Substitutions in a minibinder against profilin

A lysine, set on a β-strand near tyrosine, valine and phenylalanine side chains, marked the binding site on profilin from Hymenostomatida. The starting design was a helical minibinder of 70 residues.

Target sequence: MSGWDQYVQYLTANQQVEYGLILGKTDGTIWASNVGLTTLYNNYQIDVEGQKANVNETANLLAAMNNNGVPTDPLCGIRIMNQKYYTVKYDADSQVWYLKKDHGGACIAITNQALVIGTFDITKKQQNGVAQNPGQVNKVVESLAATLKQAGY

Starting binder: RLAAALEEFRRRLRAGDPEFFAYPGSKEHILDVFELLDGPDVTEEDMEEFLRELARIQEEYERLKRERAQ

Structure prediction before any mutation:
């Protein structure tokens, strides 16, 4: 078990997040996650109101990160694990990015070398029976990012 | 309900309450937005328009913050 896997266990503790991921900031590869993948989904087709488009989740996520949270491909938007997200706020001062999906959302904290990502779905319950929620996910993501920054990442 | 929330955010901005948008620990307006967008009858189109308008409010906040720093 890598040290990155232990950080993901912190994100996913008590089933507080749906997906917990740590990505390398430069190329978007998954350093560790609870999904068992080495990359996001980078080659699939969607149909948006009759318009077909190919999705590269990594490319679109990194491009939006570098564009203050605004998608550079507005048809595909920002997608993580085959779900579309909409930026609620990209806070450049704190380097935290808040995103919304239908009945859920995500928090992405940006460090020198990594993206720390926690997603949630309010229809899913934590171990204590409480629904997953943005307040808790924002806190754990931001806390882990602070730890990584202190460790030099 | 979305339109009313946007008018409240604009009112707070005009009243000179920038801490509402910059409250660092809890990001309370962010949590409010999450709850509002999960309301009944909120379509994807409604959410997109709301977030577009919210981005404009946030940009105005940043502009006013920069002017105060001068």
């Amino acid at each position: 078990m890598s040290g990155w896997d232990q950080y993901v266990q912190y994100l996913t503790a008590n089933q507080q997040v749906e997906y917990g991921l740590i990505l390398g900031k430069t190329d978007g590869t998954i350093w560790a996650s609870n999904v068992g993948l080495t990359t996001l989904y980078n080659n699939y087709q969607i149909d948006v109101e009759g318009q077909k488009a190919n999705v590269n989740e990594t490319a679109n996520l990194l491009a939006a990160m570098n564009n203050n949270g605004v998608p550079t491909d507005p048809l595909c938007g920002i997608r993580i694990m085959n779900q579309k997200y909409y930026t609620v706020k990209y806070d450049a001062d704190s380097q935290v990015w808040y995103l919304k999906k239908d009945h859920g959302g995500a928090c992405i904290a940006i460090t020198n070398q990594a993206l720390v990502i926690g997603t949630f779905d309010i229809t899913k319950k934590q171990q204590n029976g409480v629904a997953q929620n943005p307040g808790q996910v924002n806190k754990v993501v931001e806390s882990l990012a602070a730890t990584l920054k202190q460790a030099g990442y | 309900r979305l339109a009313a929330a946007l008018e409240e955010f604009r009112r707070r901005l005009r009243a000179g309450d920038p801490e509402f948008f910059a409250y660092p620990g809890s990001k309370e307006h962010i949590l409010d937005v999450f709850e509002l967008l999960d309301g009944p009858d909120v379509t994807e189109e409604d959410m997109e328009e709301f977030l577009r308008e919210l981005a404009r409010i946030q940009e105005e906040y940043e502009r006013l913050k920069r002017e105060r720093a001068q």

All structures and binding changes described here were computational predictions, not experimental observations. The binder met the target mainly through helices 3 and 4. Each design was made from the template, meaning the best binder so far, and all substitutions were in the binder.

(1) Ile30→Val, Asp38→Ser, Glu44→Met and Glu48→Ser were combined. On the target, Ile30 had touched Lys89 and Tyr98, Asp38 had paired with Lys100 and bonded to the His103 backbone, and both glutamates had hydrogen-bonded to Tyr86. The binder was predicted to fall far short of the template. It could not be placed reliably, perhaps because several polar anchors disappeared together.

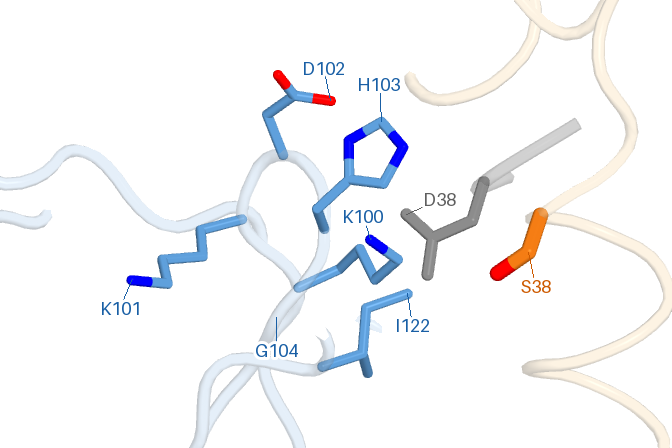
Asp38→Ser, overlaid on the template's pose near target Lys100 and His103, with the old side chain gray, the new one orange and target residues blue. Here and below, any dashes link polar atoms that lie close in one sampled model; some don't hold up in repeat predictions, and the text doesn't count them.

(2) Phe34→Trp accompanied Asp38→Ala in helix 3. Phe34 had nestled among target Val88, Leu99, Lys100, Phe120 and Pro134. Incorporating the pair greatly reduced predicted affinity. Trp34 reached target Tyr98, Ala106 and Cys107, Ala38 met target Phe120, and the binder shifted. The larger ring and the lost Lys100 salt bridge may both have contributed.

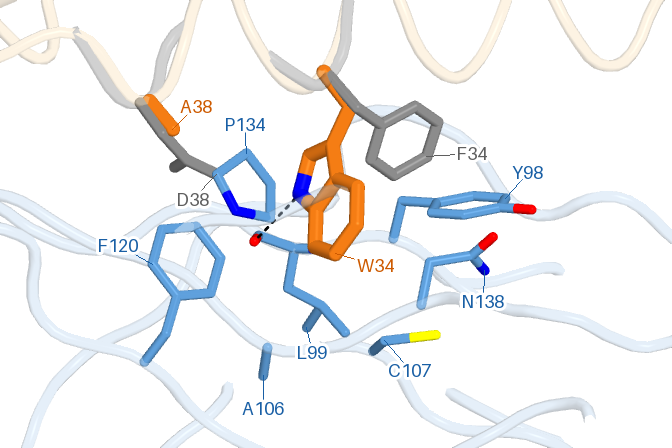
Phe34→Trp and Asp38→Ala near target Tyr98, Phe120 and Pro134, with the old binder overlaid on the new pose.

(3) Ile30→Asp and Met47→Ile replaced residues lying against target Lys89 and Tyr98, and Tyr86 and Lys100, respectively. For this variant, computed binding strength shrank. The binder moved, Asp30 found no lasting partner, and Ile47 kept only Tyr86. Reduced nonpolar cover over the strands was a plausible cause.

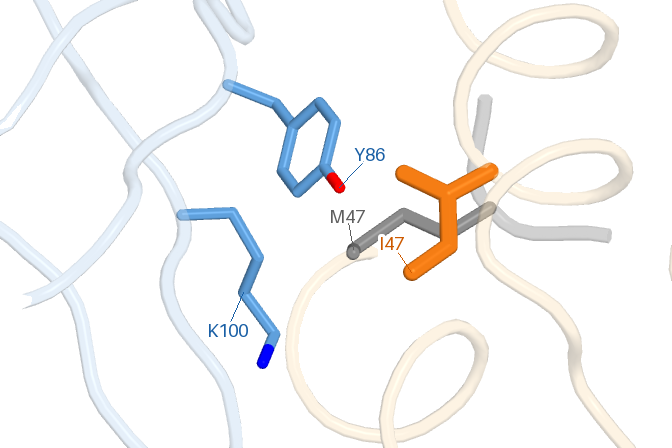
Met47→Ile beside target Tyr86 and Lys100.

(4) Phe34→Leu and Asp38→Glu removed the ring beside target Phe120 and lengthened the acid paired with target Lys100. The variant was expected to bind far more weakly than the template. No dependable pose emerged, suggesting that hydrophobicity and charge were not enough without suitable shape and reach.

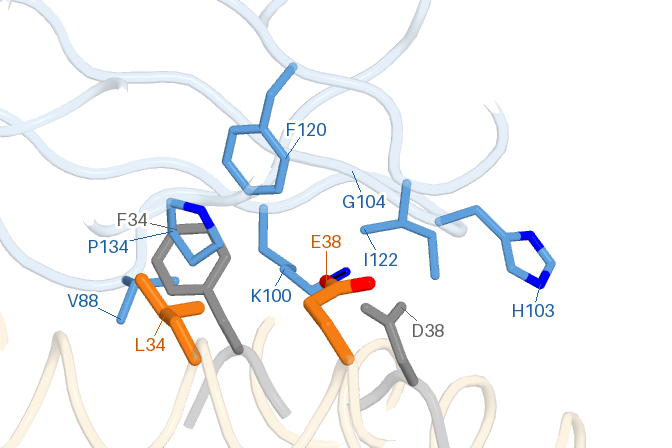
Phe34→Leu and Asp38→Glu near target Lys100, His103 and Phe120.

(5) Phe21→Tyr in helix 2 was assessed with Lys27→Gln in helix 3. Phe21 had bonded to target Lys89 through its backbone, and Lys27 had grazed target Tyr98. The modelled binder performed much like the template, which was retained. Gln27 hydrogen-bonded to target Tyr98, Asn138 and Glu142, while Tyr21 disengaged. Gain and loss may have cancelled.

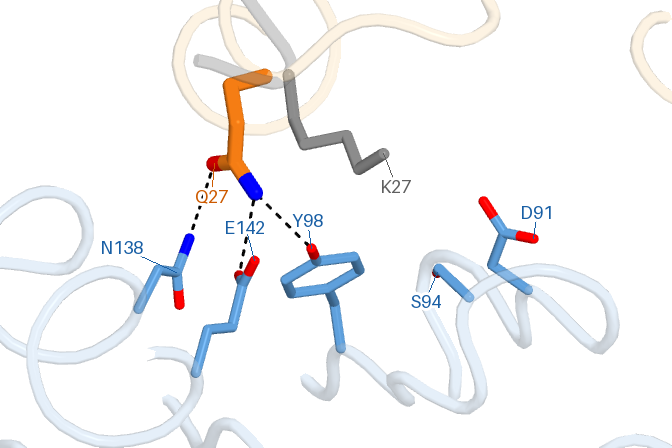
Lys27→Gln with target Tyr98, Asn138 and Glu142.

(6) Ala5→Phe changed a helix 1 residue outside the interface, and Met47→Arg changed one resting on target Tyr86 and Lys100. Incorporating both lowered predicted affinity. Phe5 stayed uninvolved, and Arg47 formed a salt bridge with target Asp102. The binder shifted, however, and lost its glutamates' hydrogen bonds to Tyr86, which probably outweighed the new pairing.

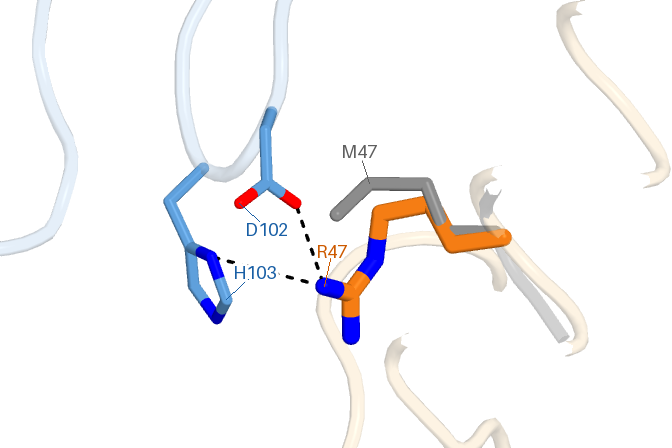
Met47→Arg near target Asp102 and His103, with the old binder overlaid on the new pose.

(7) Pro24→Leu, Ile30→Val and Met47→Glu came together. Pro24 had lacked a stable contact, Ile30 had touched target Lys89 and Tyr98, and Met47 had touched target Tyr86 and Lys100. Computed binding strength grew, and this design became the template. Leu24 brushed Lys89, Val30 kept both partners, and binder Gln58 and Glu62 gained polar bonds to Lys89. Glu47 formed a second salt bridge to Lys100, which plausibly helped despite the nearby target Asp102, although its effect was not isolated.

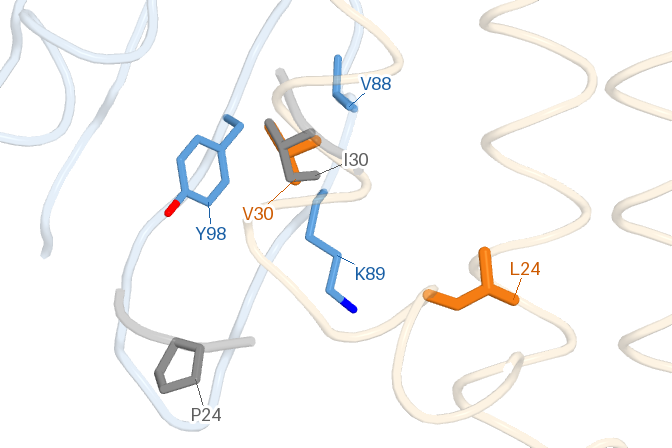
Ile30→Val and Pro24→Leu near target Val88, Lys89 and Tyr98.

(8) Phe34→His altered the ring lying against target Leu99, Lys100, Phe120 and Pro134, while Pro40→Asp altered a loop residue with no regular partner. The variant was expected to bind more strongly than the template and replaced it. His34 kept all those neighbours except Leu99, and Asp40 remained free. A compact polar ring may have suited this partly charged pocket, but the contacts did not explain the gain.

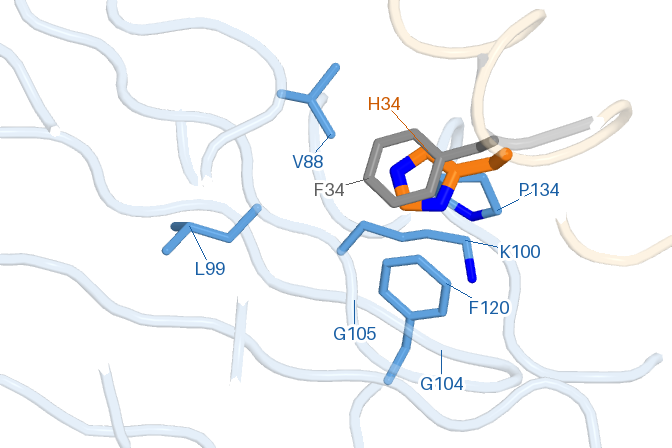
Phe34→His among target Lys100, Phe120 and Pro134.

(9) Gly25→Gln, Asp38→Pro and Gln58→Leu were assessed. Gly25 had skimmed target Lys89, Gln58 had hydrogen-bonded to it, and Asp38 had engaged target Lys100, His103 and Ile122. The binder was predicted to underperform the template by a wide margin. Its placement became uncertain. Proline removed the charge at position 38 and may also have distorted helix 3.

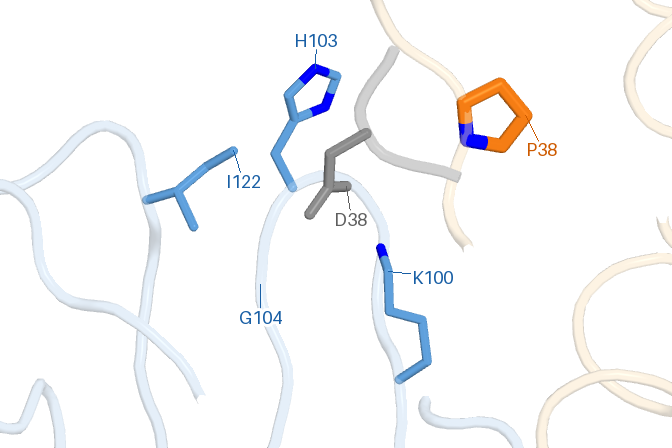
Asp38→Pro, overlaid on the template's pose near target Lys100, His103 and Ile122.

(10) Lys27→Thr and Val30→Phe replaced a lysine now paired with target Glu142 and a valine seated on target Val88, Lys89 and Tyr98. Incorporating them sharply reduced modelled affinity. Thr27 made only glancing contacts, Phe30 left Lys89 and reached target Pro134 and Asn138, and binder Leu24 lost its backbone bond to Lys89. Crowding and the missing salt bridge were likely causes.

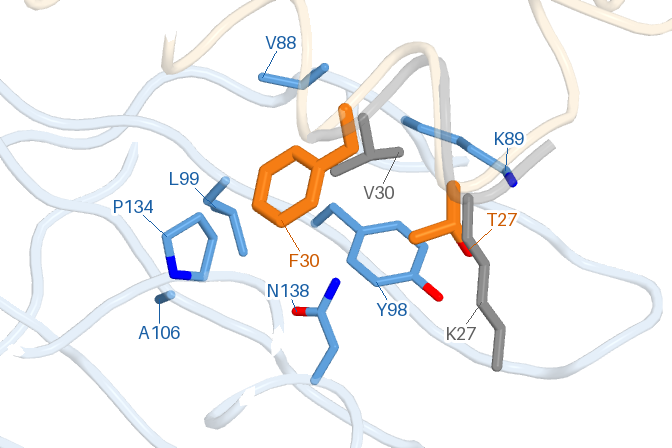
Val30→Phe and Lys27→Thr near target Lys89, Tyr98 and Asn138.

(11) Glu44→Leu, Leu51→Tyr and Glu62→Leu ran along helix 4. On the target, Glu44 had adjoined Asp102, Leu51 had covered Tyr86 and Lys100, and Glu62 had paired with Lys89. Predicted binding strength shrank greatly. Neither new leucine held a contact, and although Tyr51 kept both neighbours, binder Glu47 lost its bridge to Lys100. The bulkier ring may have disturbed that pairing.

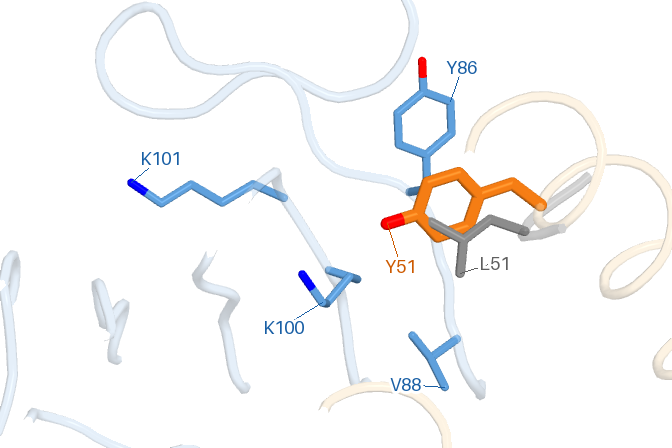
Leu51→Tyr beside target Tyr86, Val88 and Lys100.

(12) Val30→Ile and Gln58→Trp enlarged two residues that had contacted target Lys89. The variant was expected to show weaker binding than the template. Ile30 no longer touched target Val88, Trp58 bonded to the Val88 backbone instead of Lys89, and binder Leu24 also lost its Lys89 bond. Added bulk around this lysine was a possible explanation.

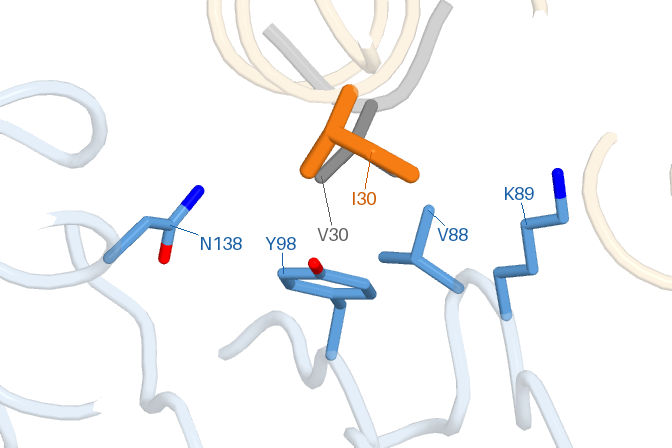
Val30→Ile with target Val88, Lys89 and Tyr98.

(13) Leu37→Lys, Glu47→Asn, Gln58→Leu and Glu62→Tyr were assessed together. The first two positions had engaged target Lys100, and the others target Lys89. The modelled binder performed far worse than the template and had no trustworthy pose. Removing two acids and adding a positive charge probably made a poor match for these lysines.

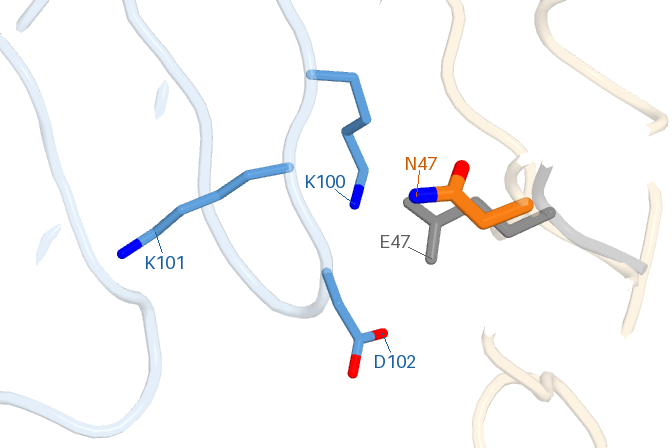
Glu47→Asn, overlaid on the template's pose near target Lys100, Lys101 and Asp102.

(14) Asp38→Arg and Glu47→Tyr replaced the two acids paired with target Lys100. Incorporating them cut predicted affinity steeply. Arg38 lay against target Ile122, and Tyr47 against target Lys100 and Asp102, while binder Glu62 lost its bridge to target Lys89. Surface contact apparently could not replace charge pairing.

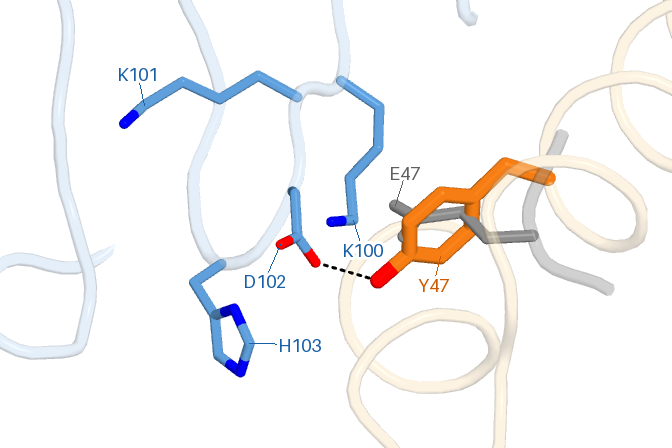
Glu47→Tyr near target Lys100, Asp102 and His103.

(15) Arg56→Pro and Glu59→Ala lay in helix 4, where Arg56 had held no contact and Glu59 had only grazed target Val70. Computed binding strength grew, and both substitutions entered the template. Neither new residue consistently touched the target, so the contacts left the gain unexplained. Since proline usually strains a helix, the result offered no general rule.

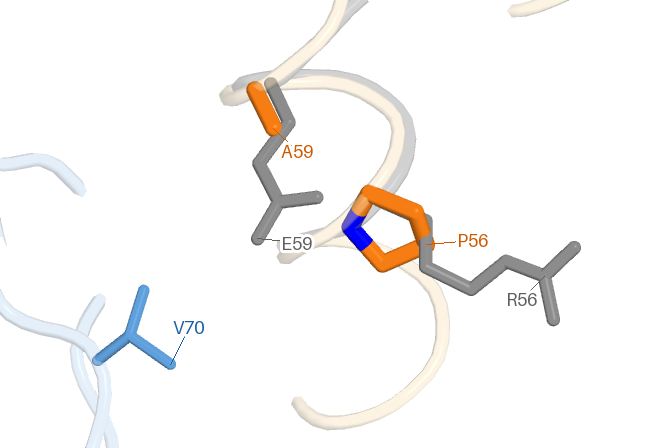
Glu59→Ala and Arg56→Pro with target Val70.

(16) His29→Phe, Glu48→Asn, Gln58→Asn and Glu62→Asp were combined. His29 had lacked a stable partner, Glu48 had rested on target Tyr86, and Gln58 and Glu62 had bonded to target Lys89. The variant was expected to bind more strongly than the template and was adopted. Phe29 brushed target Val88, Asn48 stayed on Tyr86, Asn58 bonded to the Val88 backbone, and Asp62 disengaged. Binder Arg52 and Tyr61 settled against Tyr86 and Lys89, respectively, perhaps more than offsetting the lost salt bridge.

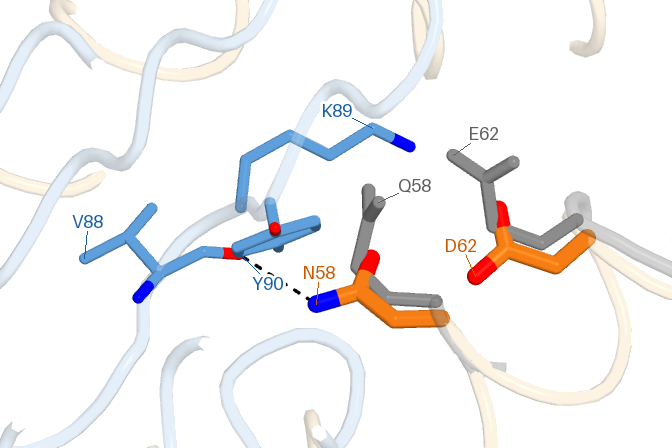
Gln58→Asn and Glu62→Asp near target Val88, Lys89 and Tyr90.

Design 16 was the best overall and was predicted to bind far better than the starting binder. It carried the substitutions of designs 7, 8, 15 and 16.

Final binder: RLAAALEEFRRRLRAGDPEFFAYLGSKEFVLDVHELLDGDDVTEEDENEFLRELAPINAEYDRLKRERAQ

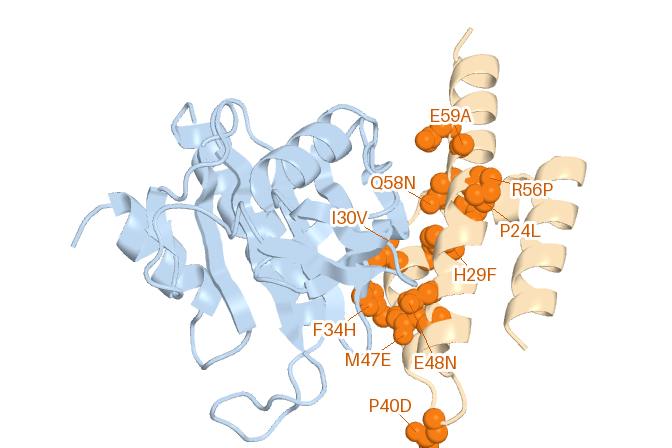
The final complex, with the target pale blue, the binder pale orange and side chains that differ from the start as orange spheres.

The predictions favored a binder that surrounded target Lys100, with Asp38 and Glu47 meeting its charge and Leu37 and Leu51 providing nonpolar contact. In helix 3, they favored a compact ring at position 34 against target Phe120 and Pro134, valines at 30 and 33 over target Val88, and Lys27 opposite target Glu142. In helix 4, the best design placed polar residues at 48 and 52 on target Tyr86, a short amide at 58 on the Val88 backbone, Tyr61 on target Lys89 and Lys65 opposite target Asp93. The salt bridge from position 62 appeared dispensable.

The predictions disfavored every design that replaced Asp38 or Glu47, as well as those with aspartate or phenylalanine at 30, tryptophan or leucine at 34, or tyrosine at 51. Because substitutions always came in groups, these preferences remained inferences, but together they pointed to well-placed acids around target Lys100 and modestly sized side chains against the strands.